# Substitutions in a minibinder against an Actinomyces YbjN domain-containing protein

The target was a YbjN domain-containing protein from Actinomyces.

Target sequence: MITGPMGYGVRRHEEEDHACLLGTWDGFPFVIEEPEEHPGWLLVSGDAEEPVSPGERDEVAASVNDWNREKYYPTVCLVETPVGTVVRATYLVDLTSGVTSEQLRLHLDTALSACTQALSHVGPLLPEL

Starting binder: MSPEERRWERYSRIHKRHIKAARRLKRKGRITPEEYARLMQLRTDFLRAAAAGNLDSAHGVLKAQKAALDKVYAQ

Folding the sequences together gives this model.
């Protein structure tokens, strides 16, 4: 699964007994990992490139709520960070029963496609439909 | 190795040290669930900055990680 520098610019990051993949997809920074709280699960999450300005916050929050109300996945949230408020899309799936490499790639492709669609749609100055 | 790559290596080492400390505090029962959740959020914020290649954001997040840990140790 790890593609290193030959794939989508994905790189491996290790923290003691935990590893994750870092990269960008359609210009959005992504983290892919097995969450500590849910062994055997796949978590794919990405952030919008630009922080939400204070003046845009209410409009973006409404956009986030509309997305979550109308879509089963990914979940979209406003997240407070030390460098500003960002829109984050998350895709979480239970793989404890196991998957083949091909099935895992399908899950990753689905997660990345869904998250990038959400991140492109939700935000300030939404593009025309 | 470029100066930018050396900076990322240094930031990454500091980040890993902070997260290791947070996980140790949780194992020993010396951090509240709310404090731990905050540090885990800051972990994610650092990983996002690294994925984006944003050194300034990564630095700001490292400062926040340290401040959060210092607050836990002061209690």
């Amino acid at each position: 699964m790890i593609t290193g520098p030959m794939g989508y610019g994905v790189r491996r990051h290790e923290e003691e007994d935990h590893a994750c993949l870092l990269g960008t997809w359609d210009g959005f920074p992504f983290v892919i990992e097995e969450p500590e709280e849910h062994p055997g699960w796949l978590l794919v999450s990405g952030d919008a490139e630009e922080p939400v300005s204070p003046g845009e916050r209410d409009e973006v929050a409404a956009s986030v709520n509309d997305w979550n109300r109308e879509k089963y996945y990914p979940t979209v949230c406003l997240v407070e960070t030390p460098v500003g408020t960002v829109v984050r899309a998350t895709y979480l799936v239970d793989l404890t029963s196991g998957v083949t490499s091909e099935q895992l790639r399908l899950h990753l492709d689905t997660a990345l496609s869904a998250c990038t669609q959400a991140l492109s749609h939700v935000g300030p100055l939404l593009p025309e439909l | 190795m470029s100066p930018e790559e050396r900076r990322w290596e240094r930031y990454s080492r500091i980040h890993k040290r902070h997260i290791k400390a947070a996980r140790r505090l949780k194992r020993k029962g010396r951090i509240t669930p709310e404090e731990y959740a905050r540090l885990m959020q800051l972990r994610t914020d650092f990983l996002r900055a690294a994925a984006a290649g944003n050194l300034d954001s990564a630095h700001g997040v490292l400062k926040a990680q340290k401040a959060a840990l210092d607050k836990v140790y002061a209690q």

All structures and effects on binding described here were computed, not measured.

## Ala52Phe

Ala52, in the binder's second helix, rested against target Pro29. Phenylalanine here was predicted to impair binding, so the starting sequence remained the working design. The variant could not be placed reliably on the target; the ring may have been too bulky beside the proline.

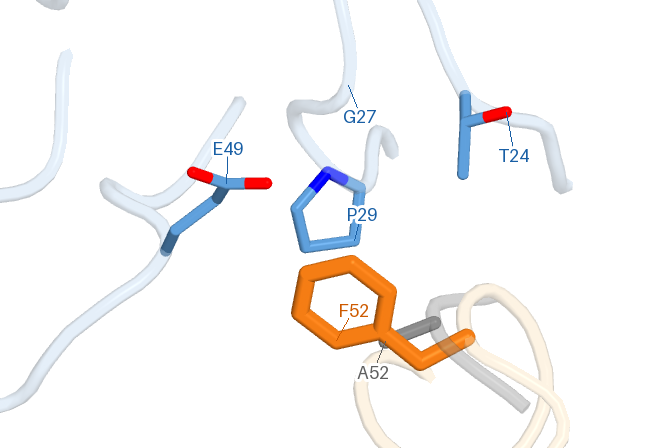
Ala52Phe near target Pro29 and Glu49, with the old side chain gray, the new one orange and target residues blue. The close-ups each come from a single predicted structure, whose polar contacts are dashed; some don't hold up in repeat predictions, and the text doesn't count them.

## Ala49Phe

Ala49, also in helix 2, had no consistent contact with the target. The substitution was predicted to improve binding and was carried forward. Phe49 lay against target Thr81 and Val83, while binder Asp45 lost touch with target Pro82, and binder Ser57 with Val83. The ring probably covered nonpolar surface that alanine could not reach.

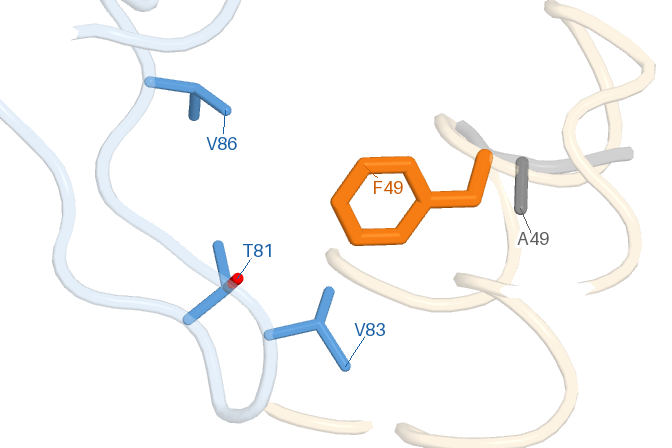
Ala49Phe with target Thr81, Val83 and Val86.

## Arg43Trp

Arg43 in helix 2 formed salt bridges with target Glu15 and Glu33 and a hydrogen bond with His18. Tryptophan greatly impaired predicted binding and was rejected. No dependable pose emerged, but a neutral ring presumably could not replace the charge pairing at this acidic patch.

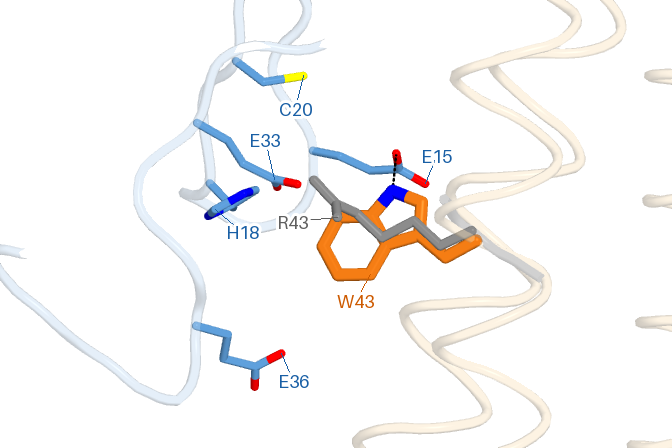
Arg43Trp with target Glu15, His18 and Glu33.

## Ala52Phe with Phe49 in place

Binder Ala52 still touched target Pro29 when phenylalanine was tried in the new working design. It was again predicted to impair binding, and alanine stayed. Phe52 met target Pro29 and Glu49, but binder Ala51 lost its contact with Pro29, suggesting that the ring disturbed a close fit.

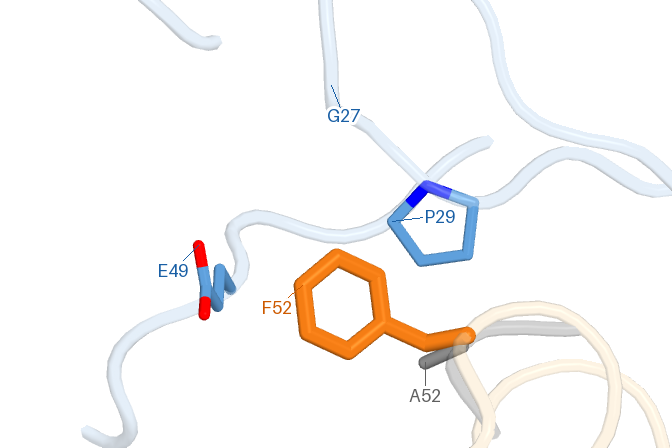
Ala52Phe with target Gly27, Pro29 and Glu49.

## Arg48Glu

Arg48 in helix 2 lay across target Val31, Ser45, Asp47 and Arg88. It hydrogen-bonded to Ser45 and paired with Asp47, though close to the like charge of Arg88. Glutamate was predicted to impair binding severely and was dropped. Its pose was uncertain, but a carboxylate would plausibly be repelled by Asp47 and sit poorly against nonpolar Val31.

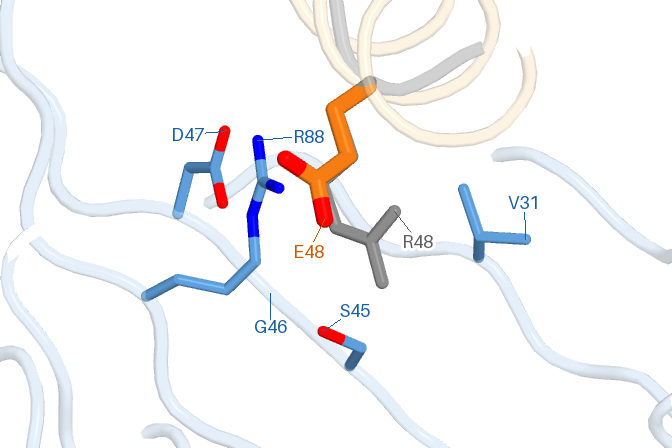
Arg48Glu laid onto the earlier design's pose, with target Val31, Asp47 and Arg88.

## Leu47Trp

Leu47 in helix 2 nestled among target His13, Leu22 and Val31. Modelled binding was much impaired by tryptophan, so leucine was kept. Trp47 reached target Cys20 and hydrogen-bonded to Glu15, but it left Val31, and binder Phe49 lost target Thr81. The larger ring probably fitted this hydrophobic spot badly and shifted the helix.

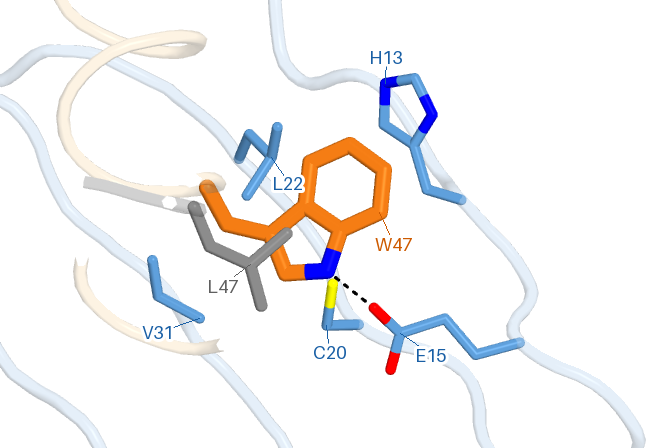
Leu47Trp with target His13, Glu15, Cys20, Leu22 and Val31.

## Leu47Arg

The same leucine, seated against target His13, Leu22 and Val31, was next replaced by arginine. This variant was predicted to impair binding sharply and was discarded. It gave no trustworthy pose. Despite the acidic residues nearby, burying a charge against leucine and valine was likely costly.

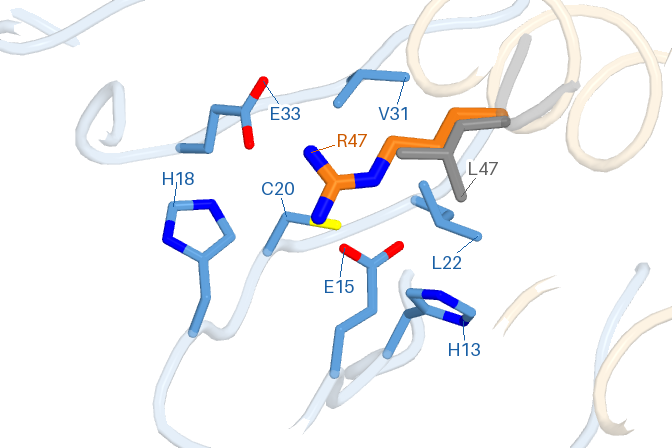
Leu47Arg laid onto the earlier design's pose, with target His13, Leu22, Val31 and Glu33.

## Ile19Met

Ile19 in helix 1 only grazed target Glu15. Methionine improved predicted binding and joined the working design. Met19 settled against Glu15, perhaps because its longer, unbranched chain reached further. Binder Arg23 also gained contact with target His18, while binder Arg23, Arg43 and Arg48 each lost a polar interaction, so the contacts explained the gain only partly.

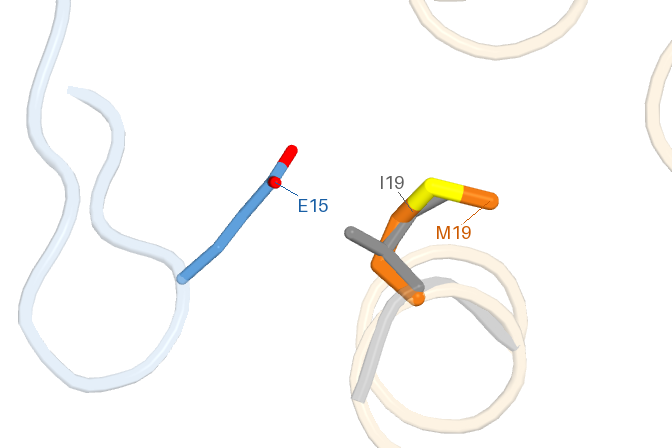
Ile19Met with target Glu15.

## Val61Leu

Val61 in helix 3 touched Pro82 in a target loop. Leucine left predicted binding about the same and was not adopted. It kept Pro82 and added target Val83, with small rearrangements elsewhere. Since binder Phe49 already met Val83, further contact there may have offered little.

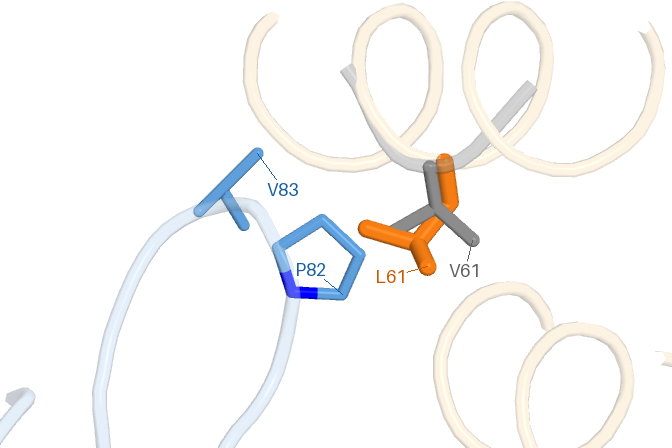
Val61Leu with target Pro82 and Val83.

## Ala51Tyr

Ala51 in helix 2 sat against target Pro29. A large impairment of binding was predicted for tyrosine, and the working design stood. Tyr51 gave up Pro29 for target Leu22 and Gly23 and hydrogen-bonded to the backbone of Gly9. The rigid ring may have been unable to fit while preserving the close approach to Pro29.

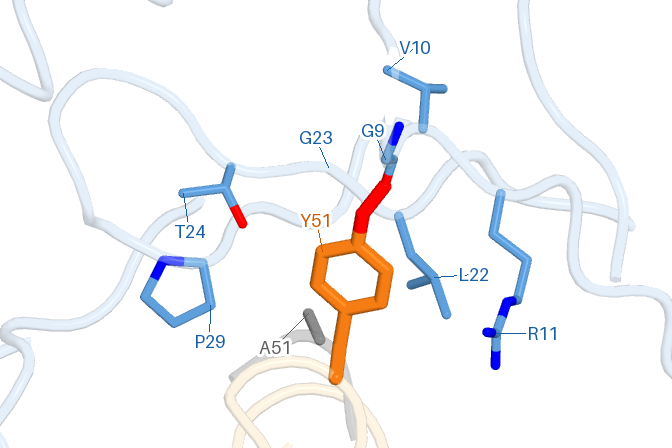
Ala51Tyr with target Gly9, Leu22, Gly23 and Pro29.

## Tyr36Phe

Tyr36 in helix 2 hydrogen-bonded to target Glu36. Removing its hydroxyl made no appreciable difference to computed binding, and tyrosine was retained. Phe36 merely brushed target Glu37. The lost bond apparently contributed little, possibly because water could take its place.

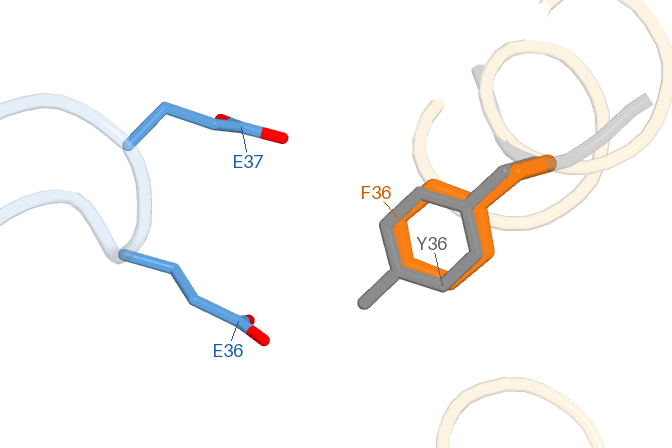
Tyr36Phe with target Glu36 and Glu37.

## Arg48Ile

Binder Arg48 still contacted target Val31, Ser45 and Asp47 and hydrogen-bonded to Ser45. It remained near target Arg88, now without the salt bridge to Asp47. Isoleucine was predicted to improve binding greatly and was carried forward.

Ile48 fitted against target Pro29, Val31, Ser45, Gly46, Asp47 and Arg88. Broader nonpolar packing and relief from repulsion by Arg88 probably outweighed the lost hydrogen bonds. Together with the glutamate result, this suggested that a site flanked by both charges was better served by an uncharged side chain.

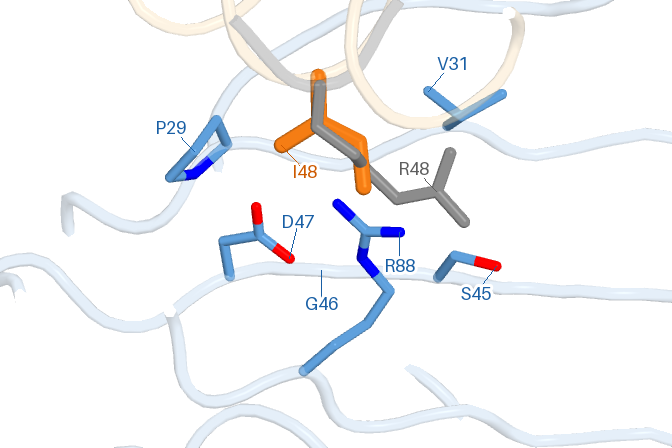
Arg48Ile with target Pro29, Val31, Ser45, Gly46, Asp47 and Arg88.

## Met40Ser

Met40 in helix 2 made only glancing contact with target Glu36. With serine, predicted binding was essentially unchanged, so methionine stayed. Ser40 just reached target Glu37, and neither side chain appeared to support much of the interface.

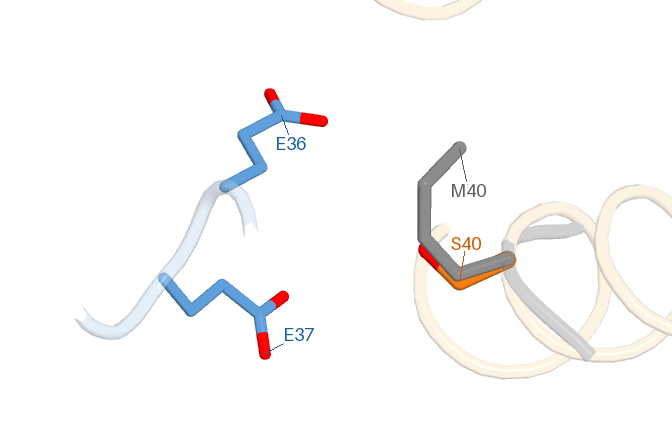
Met40Ser with target Glu36 and Glu37.

## Asp45Trp

Asp45 in helix 2 touched target Thr81 and formed a salt bridge with Arg88. Tryptophan was predicted to impair binding and was set aside. Trp45 spread over target Glu80, Thr81 and Pro82, and helix 1 rearranged its contacts around target His13. The added packing seemingly did not repay the lost salt bridge.

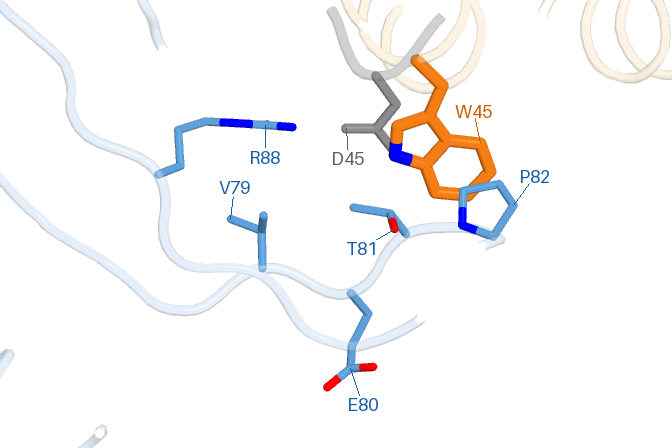
Asp45Trp with target Glu80, Thr81, Pro82 and Arg88.

## Ala51Glu

Binder Ala51, still against target Pro29, was changed to glutamate. Modelled binding held roughly level, and the substitution was not kept. Glu51 retained Pro29, touched target Leu22 and Gly23, paired with Arg11 and hydrogen-bonded to Thr24. Its flexible chain seemed to fit where tyrosine had not, although the cost of stripping water from the carboxylate may have cancelled the new bonds.

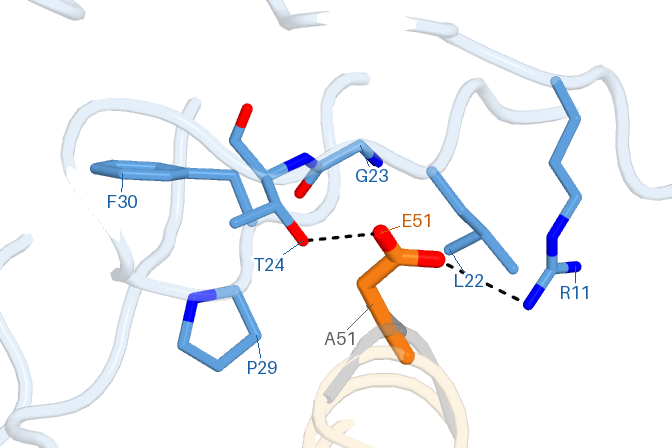
Ala51Glu with target Arg11, Leu22, Thr24 and Pro29.

## Asp45Leu

Leucine, similar in shape but uncharged, replaced binder Asp45 beside target Thr81 and Arg88. It was predicted to impair binding heavily, and aspartate remained. Leu45 kept Thr81 but had no salt bridge. Binder Leu42 lost target Pro82, and binder Ile48 shifted from target Ser45 and Arg88 toward Phe30. Both substitutions at position 45 pointed to the importance of the charge pair, with tryptophan's wider packing perhaps softening its loss.

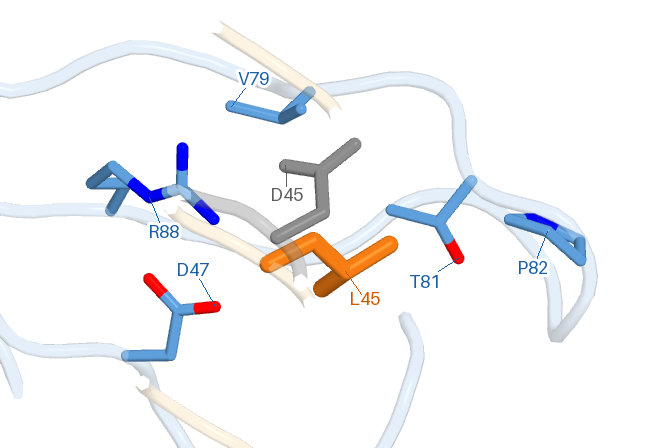
Asp45Leu with target Thr81, Pro82 and Arg88.

## Ile19Met/Arg48Ile/Ala49Phe

The best design in the series combined Ile19Met/Arg48Ile/Ala49Phe. It had a confidently modelled interface and was predicted to bind far better than the starting binder.

Final binder: MSPEERRWERYSRIHKRHMKAARRLKRKGRITPEEYARLMQLRTDFLIFAAAGNLDSAHGVLKAQKAALDKVYAQ

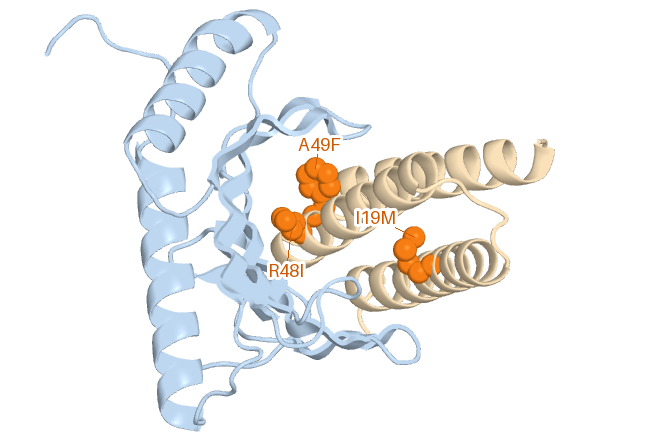
The whole final complex, with the target pale blue, the binder pale orange and the Ile19Met/Arg48Ile/Ala49Phe side chains as orange spheres.

## What this target wants from a binder

The predictions favored a hydrophobic core on binder helix 2: leucine at 47 against target His13, Leu22 and Val31, isoleucine at 48 across the strands around Val31 and Ser45, and phenylalanine at 49 on Thr81 and Val83. Around it they favored complementary charges, with binder Arg43 facing target Glu15 and Glu33, and binder Asp45 facing target Arg88. On helix 1, methionine at 19 was preferred to isoleucine beside target Glu15.

They disfavored bulky aromatic rings at binder positions 47, 51 and 52, arginine at 47, either charge at 48, and hydrophobic replacements for Arg43 or Asp45. Alanine sufficed at 51 and 52 beside target Pro29, although 51 also accepted glutamate. Binder positions 36, 40 and 61 were indifferent to the single substitution tried at each. Extra contacts alone were a poor guide to predicted binding, especially when they came at the expense of existing packing.